Interviewer: The target is a DUF892 family protein from an unclassified Azospirillum, possibly just one domain of it: MTELEYLNRHHEVTETYIGLARLRLQEGLPGEAGRLLDHCCQKLNELREERMGPELTAKAKAAGLIA

The starting binder is an antibody Fv: VH: EVQLVESGGGLVQPGGSLRLSCAASGYTSDGYAINWVRQAPGKGLEWVGDINPLVDSINYNQNFKDRFTISRDKSKNTAYLQMNSLRAEDTAVYYCARASKISGGVAYFAYWGQGTLVTVSS VL: DIQMTQSPSSLSASVGDRVTITCRASESVSDGGKSYLNWFQQKPGKAPKLLIYSGSNLPSGVPSRFSGSGSGTDFTLTISSLQPEDFATYYCHQNYSSEDAFGQGTKVEIK

Predicted starting complex, target first:
Amino acid sequence: MTELEYLNRHHEVTETYIGLARLRLQEGLPGEAGRLLDHCCQKLNELREERMGPELTAKAKAAGLIA
Amino acid sequence: EVQLVESGGGLVQPGGSLRLSCAASGYTSDGYAINWVRQAPGKGLEWVGDINPLVDSINYNQNFKDRFTISRDKSKNTAYLQMNSLRAEDTAVYYCARASKISGGVAYFAYWGQGTLVTVSS
Amino acid sequence: DIQMTQSPSSLSASVGDRVTITCRASESVSDGGKSYLNWFQQKPGKAPKLLIYSGSNLPSGVPSRFSGSGSGTDFTLTISSLQPEDFATYYCHQNYSSEDAFGQGTKVEIK
Repeated sequence: MTELEYLNRHHEVTETYIGLARLRLQEGLPGEAGRLLDHCCQKLNELREERMGPELTAKAKAAGLIA
Repeated sequence: EVQLVESGGGLVQPGGSLRLSCAASGYTSDGYAINWVRQAPGKGLEWVGDINPLVDSINYNQNFKDRFTISRDKSKNTAYLQMNSLRAEDTAVYYCARASKISGGVAYFAYWGQGTLVTVSS
Repeated sequence: DIQMTQSPSSLSASVGDRVTITCRASESVSDGGKSYLNWFQQKPGKAPKLLIYSGSNLPSGVPSRFSGSGSGTDFTLTISSLQPEDFATYYCHQNYSSEDAFGQGTKVEIK
């Protein structure tokens, strides 16, 4: 994927998940909000690995730069 | 008004697999998660996991995450619970449930289905 | 995760009695003056029904003889004058943490 594609998808994921989680907190659903934020983090990690590819991902994990 | 109907329960042998469905009807665009809750005969309620219909966020009770998979069909407004490697202790009525807006806020698990029975027996 | 313990596990009572059921969470389920603790009623062969949400709020259609109180780790469901239709099993539930949890239930039986 291109850098522009990555940046656009990153923004879309954060905006969607954070927006919905904030609404759930306001509604008194902190459990659902927490689950949404956990998946936001998971989606962003997957997106970063897709952008980096398997070789760079393995190197970054070995260096402790990503989980 | 939202209605939830579970289906797909039945008799299955240990080690077998079964897929349950939770069909939702009525107003569901508010984006509250569909939750699976089970109840073994004579026992209490146990949260299994959920799926958010807007963003496909899926979560599991840690006790089930290696054997159970939650999914949905966007076109049918239906959530699924795929159960694999079934054991006798998985014998239970399986409910789906969700929150609802009310005039004073959000009522948690305001809607429940009637449940579907899964029996795991040799 | 948060364990929910109800007391008693069962009780026998007569119509007109005042009934109290307690629920203890292993960690606080309250934050910012709000409690993320709900109560459900379940009759045999039926799905659970919401009685109390957010610690003390009564949904429309639930009789005023039901009330919820408490905060933090300790909560109480009270039925001020037990009616014949109130013989059921009652569950507390928390929706504070990322994994929902129910108490083991309290069965209320006719004496």

Where do they meet?

Designer: On a mostly helical surface from target Thr16 to His39, including a short loop at Gly28 and Leu29. H: and L: mark the binder's heavy and light chains, each numbered sequentially, and unprefixed residues are the target's. All structures and binding effects here are computed rather than measured, and could be mistaken.

Interviewer: Take the starting Fv as the working design. Is H:Y108W/L:Y36E predicted to be enhancing, neutral or detrimental?

Designer: Detrimental. H:Tyr108 in CDR-H3 rests against Leu29, and L:Tyr36 in CDR-L1 covers Gly28 and Pro30. The mutant cannot be placed reliably. Extra bulk or a charge beside this nonpolar loop may be responsible, but I can't separate the two.

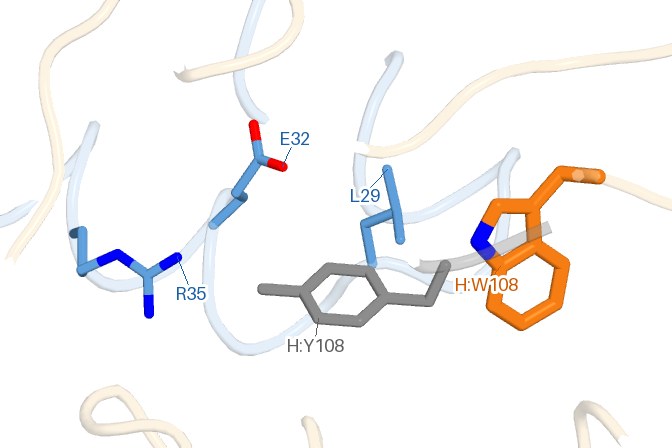
H:Y108W near Leu29, Glu32 and Arg35, overlaid on the earlier pose, with the old side chain gray, the new one orange and target residues blue. Only one of the repeated predictions is pictured each time, with dashes for its possible hydrogen bonds; the text counts only contacts that most of the models share.

Interviewer: Is L:S98A expected to bind less well than the working design?

Designer: No, about as well. L:Ser98 in CDR-L3 hydrogen-bonds to Arg35 through its backbone. Alanine does the same, so the hydroxyl seems dispensable.

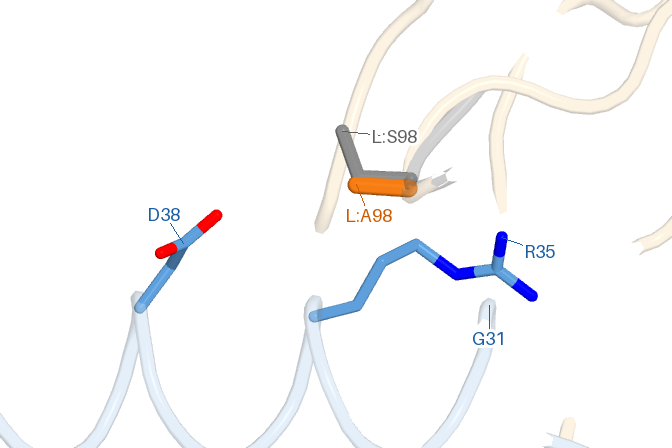
L:S98A with Gly31, Arg35 and Asp38.

Interviewer: If we make L:Y96T, do we lose affinity?

Designer: No, predicted affinity holds. L:Tyr96, also in CDR-L3, lies against Pro30 and shares a backbone hydrogen bond with Gly31. Threonine loses that bond but still meets Pro30, suggesting that a large ring is unnecessary.

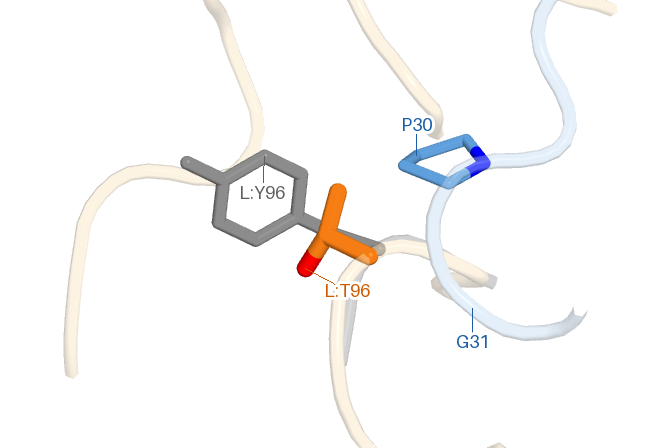
L:Y96T with Pro30 and Gly31.

Interviewer: Is L:S98F favourable or unfavourable for binding?

Designer: Neither; it is predicted to be neutral. Phenylalanine keeps the backbone bond to Arg35 and reaches Gly34 and Asp38. There seems to be room for a ring, though an acidic residue is a poor partner for it.

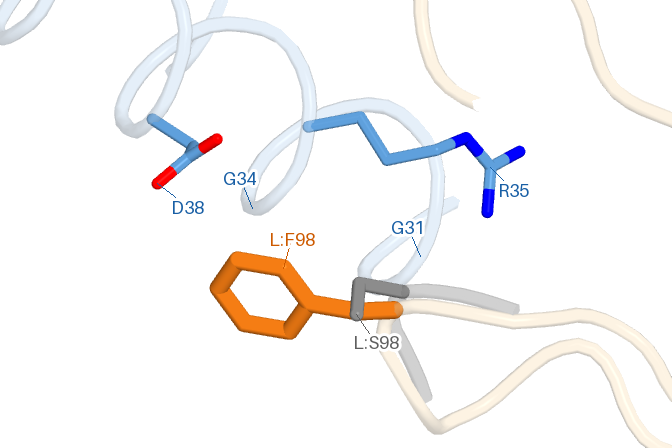
L:S98F with Gly31, Gly34, Arg35 and Asp38.

Interviewer: Does L:Y96H/L:S97I improve recognition of the target?

Designer: No, predicted recognition worsens. Beforehand, L:Tyr96 engages Pro30 and Gly31, while L:Ser97 only grazes Gly31 and Arg35. The mutant's placement is uncertain. A bulky, branched isoleucine might disturb CDR-L3, but the histidine could also be responsible.

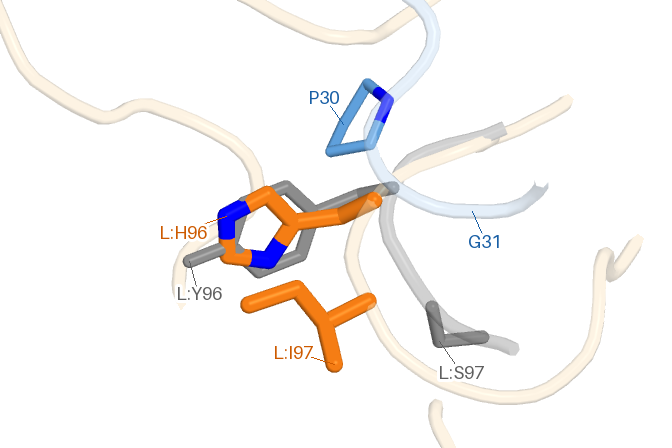
L:Y96H/L:S97I with Pro30 and Gly31.

Interviewer: Suppose we introduce L:Y96L. What happens to binding?

Designer: Probably little, by the prediction. Leucine preserves both the Pro30 contact and the backbone bond to Gly31, and H:Ala99 now meets Leu29. An aliphatic side chain seems to suit the proline ring as well as tyrosine does.

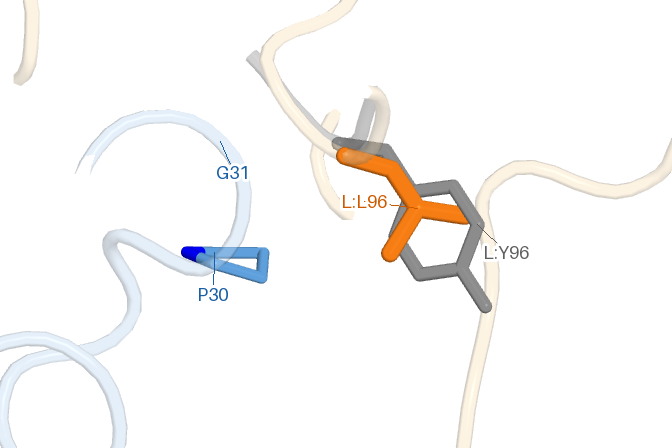
L:Y96L with Pro30 and Gly31.

Interviewer: How would you classify the predicted effect of H:S57E?

Designer: Detrimental. H:Ser57 in CDR-H2 sits against His39. Glutamate is longer and charged, and may not fit there, but without a dependable model of the complex that remains a guess.

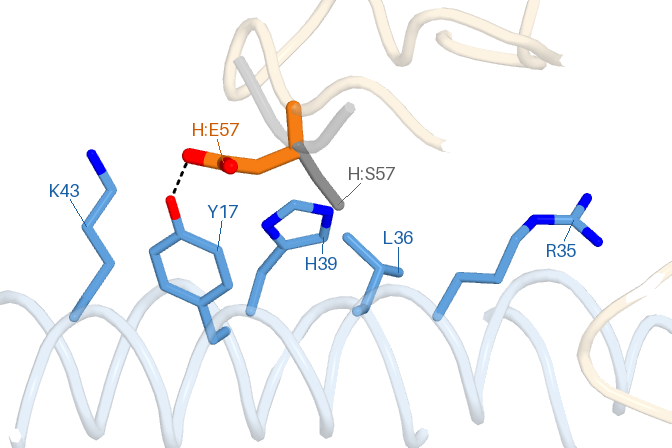
H:S57E with Tyr17, Arg35, Leu36, His39 and Lys43.

Interviewer: Does L:Y36W/L:N95R bind less well than the working design?

Designer: Yes, far less well in the prediction. L:Tyr36 covers Gly28 and Pro30, while L:Asn95 in CDR-L3 hydrogen-bonds to the backbone of Gly28 and, through its own backbone, to Gly31. No convincing arrangement emerges for the mutant. Larger side chains may crowd this close approach, though neither mutation can be blamed individually.

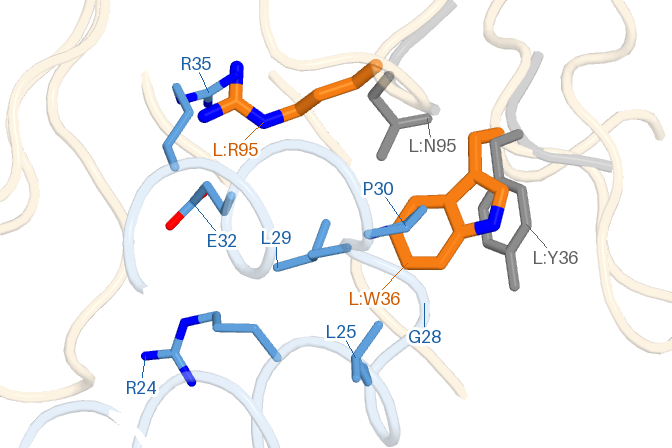
L:Y36W/L:N95R overlaid on the earlier pose, near Gly28, Leu29 and Pro30.

Interviewer: Do we lose affinity with L:S98H?

Designer: No, it is expected to stay about level. Histidine retains serine's backbone bond to Arg35, touches Gly34 and adds a hydrogen bond to Asp38. That bond may merely replace one to water.

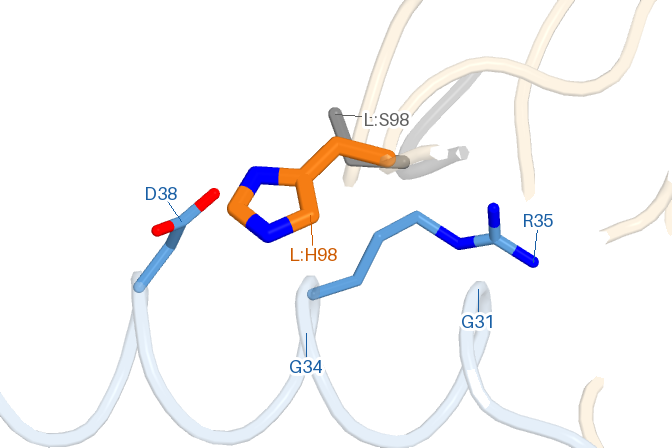
L:S98H with Gly31, Gly34, Arg35 and Asp38.

Interviewer: Is H:I58V favourable or unfavourable?

Designer: Neither, according to the prediction. This CDR-H2 residue bonds to His39 through its backbone, which works equally well with the shorter valine.

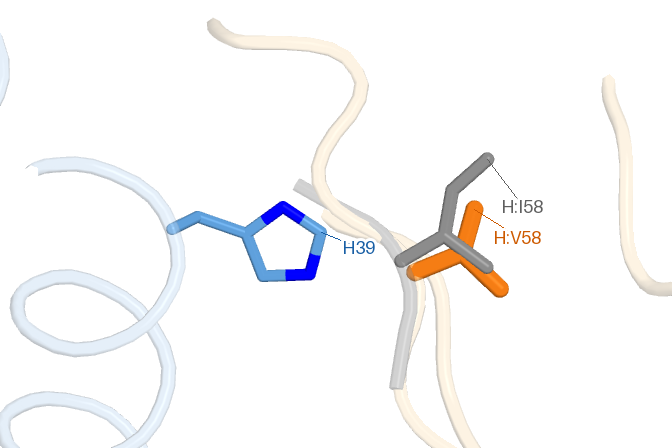
H:I58V with His39.

Interviewer: Does H:N52A give better recognition?

Designer: No, it is predicted to be worse. H:Asn52 in CDR-H2 leans on Leu36. Alanine may leave a gap there or remove support for the binder's loop, but the mutant's position is too uncertain to tell.

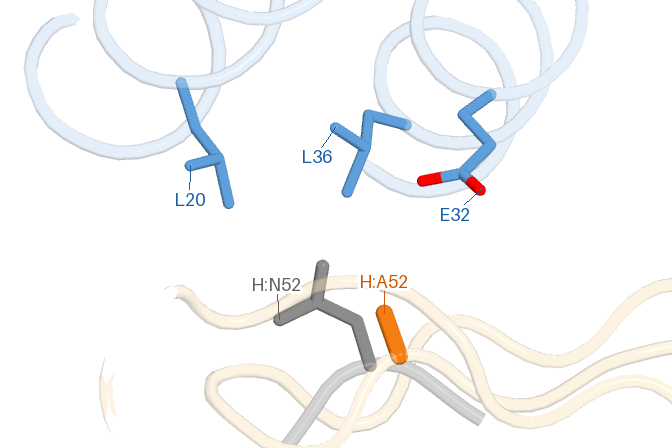
H:N52A with Leu20, Glu32 and Leu36.

Interviewer: What would happen to binding with H:N59S?

Designer: It is predicted to improve. Serine at this CDR-H2 position lies against Arg35, as asparagine does, and nearby H:Leu54 gains contact with Leu20. The smaller residue may let the loop settle better against the target. This becomes the working design.

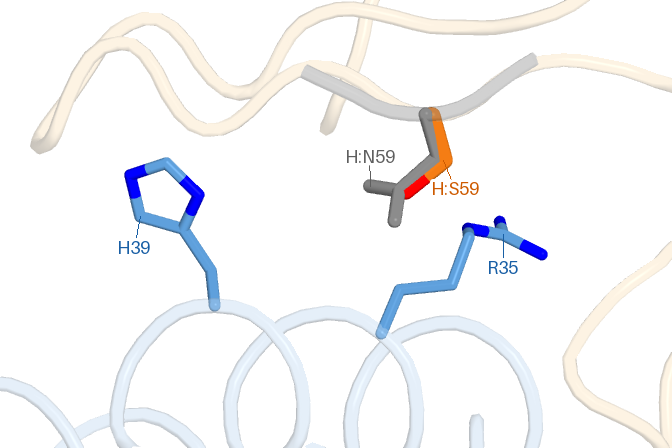
H:N59S with Arg35 and His39.

Interviewer: Is L:D100S enhancing, neutral or detrimental?

Designer: Detrimental, in the prediction. L:Asp100 in CDR-L3 forms a salt bridge with Arg35, which serine hardly reaches. H:Tyr108 picks up contact with Glu32 and a hydrogen bond to Arg35, but these apparently cannot replace the charge pair.

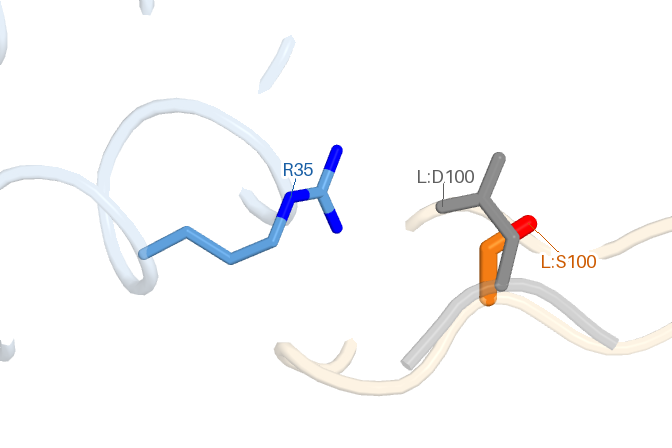
L:D100S with Arg35.

Interviewer: Does L:S98T bind less well than the working design?

Designer: No, it is predicted to bind better. Threonine keeps the backbone bond to Arg35 and also nestles against both Gly34 and Arg35. Its compact branch may fill nearby space that alanine and the rings do not, although those mutants lack H:N59S. We carry it forward.

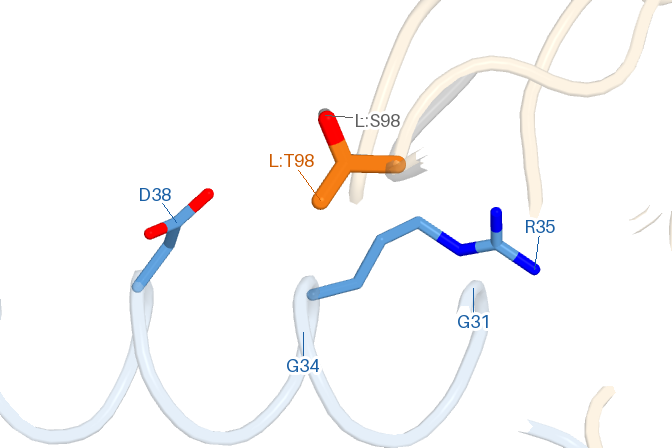
L:S98T with Gly31, Gly34, Arg35 and Asp38.

Interviewer: If we make H:V55M, does affinity fall?

Designer: Yes, predicted affinity falls. H:Val55 in CDR-H2 contacts Tyr17 and Leu20. Methionine keeps both and extends to Thr16, but H:Leu54 loses Leu20. The long, flexible side chain may displace its neighbour, at a cost greater than the added reach is worth.

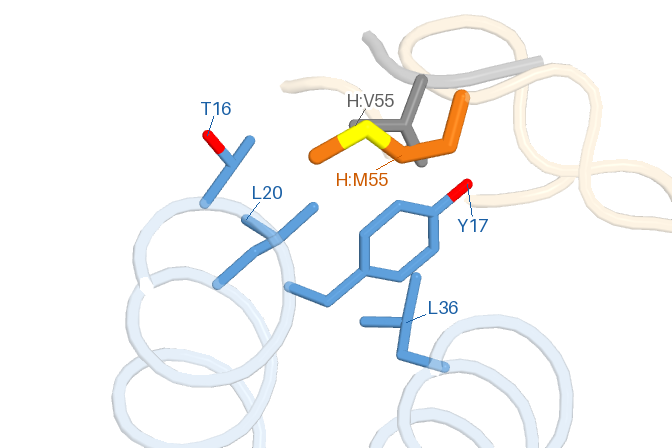
H:V55M with Thr16, Tyr17, Leu20 and Leu36.

Interviewer: Is H:L54I/H:Y108S favourable or unfavourable?

Designer: Favourable, as modelled. Isoleucine keeps leucine's hydrophobic contact with Leu20, while H:Val55 loses its own. Serine only brushes Leu29, where the tyrosine had rested, and H:Ala99 in CDR-H3 now meets that leucine. These exchanges don't clearly explain the gain or show which mutation supplies it. Both enter the working design.

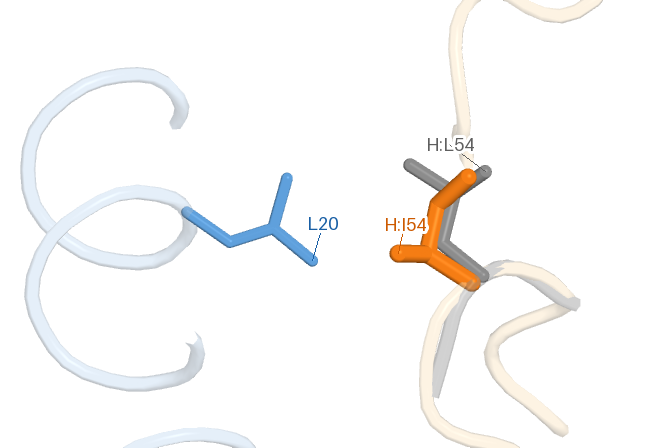
H:L54I with Leu20.

Interviewer: Does H:Y32Q/H:S59G improve recognition?

Designer: No, predicted recognition declines. H:Tyr32 in CDR-H1 lies across Arg24, Glu27 and Leu29 and hydrogen-bonds to Glu27, whereas glutamine only skims them. H:Ser59 contacts Arg35 and by now bonds to His39, while glycine just grazes Arg35. H:Asp30 loses its backbone bond to Arg24, H:Ala33 lets go of Glu32, and H:Asp50 comes close to Glu32's like charge. H:Val55 regains Leu20 and H:Ser57 bonds to His39, apparently without compensating. Either mutation could drive the decline.

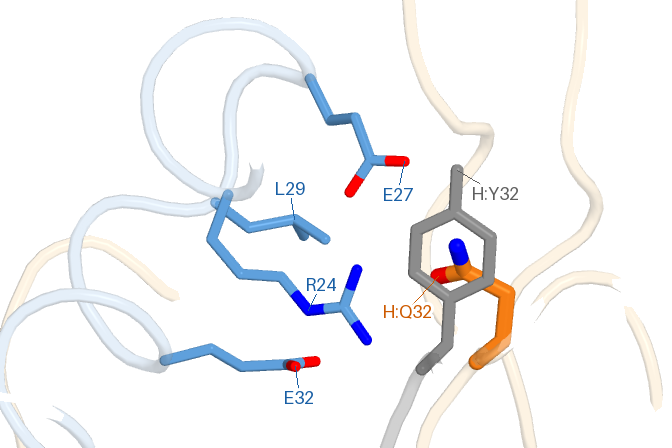
H:Y32Q with Arg24, Glu27, Leu29 and Glu32.

Interviewer: Suppose we introduce H:N52F. What happens to binding?

Designer: The prediction shows little change. Phenylalanine extends asparagine's Leu36 contact to Glu32, Arg35 and His39. H:Ser57 gains a hydrogen bond to Tyr17, but H:Gly31 loses its backbone bond to Arg24, so gains and losses may cancel. Given the alanine result, this position seems to accept growth more readily than trimming.

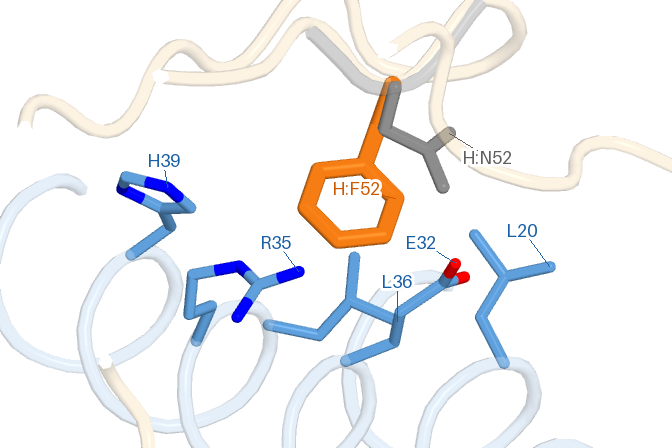
H:N52F with Leu20, Glu32, Arg35, Leu36 and His39.

Interviewer: Which design comes out best overall?

Designer: The one carrying H:L54I/H:N59S/H:Y108S/L:S98T. Its interface is modelled with confidence, and it is predicted to bind far better than the starting Fv.

Its sequence is: VH: EVQLVESGGGLVQPGGSLRLSCAASGYTSDGYAINWVRQAPGKGLEWVGDINPIVDSISYNQNFKDRFTISRDKSKNTAYLQMNSLRAEDTAVYYCARASKISGGVASFAYWGQGTLVTVSS VL: DIQMTQSPSSLSASVGDRVTITCRASESVSDGGKSYLNWFQQKPGKAPKLLIYSGSNLPSGVPSRFSGSGSGTDFTLTISSLQPEDFATYYCHQNYSTEDAFGQGTKVEIK

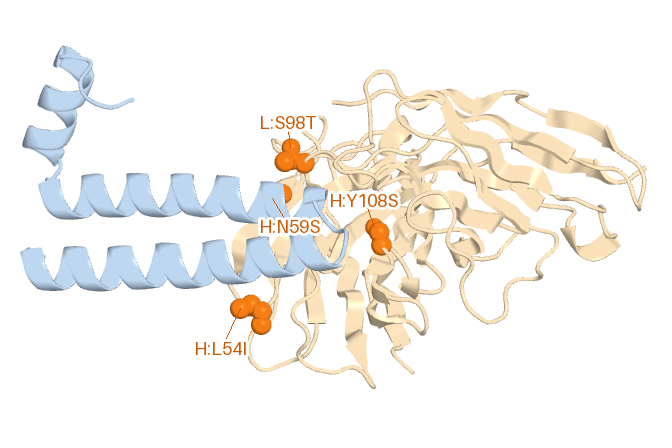
The final complex, with the target pale blue, the binder pale orange and the side chains that differ from the start as orange spheres.

Interviewer: So what does this target want from a binder?

Designer: The predictions favour surrounding Arg35, with salt bridges from H:Asp50 and L:Asp100, contact from framework H:Trp47, and the small side chains of H:Ser59 and L:Thr98. Around the target's short loop, they favour keeping the ring of H:Tyr32 over Arg24, Glu27 and Leu29, along with L:Tyr36 and L:Asn95 by Gly28, though the evidence for these comes from paired mutations. Branched hydrophobic residues, H:Ile54 and H:Val55, suit Leu20 and Tyr17. Backbone hydrogen bonds to Arg24, Gly31, Glu32 and His39 complete the modelled interface.

There is latitude at L:96, where tyrosine, leucine and threonine all serve against Pro30, and H:108 need not be aromatic, at least alongside H:Ile54. The predictions argue against removing the charge at L:100, trimming H:52 to alanine, placing glutamate at H:57 or methionine at H:55, and enlarging L:36 and L:95 together. They also give no reason to add a ring at H:52 or L:98 just to touch more of the target.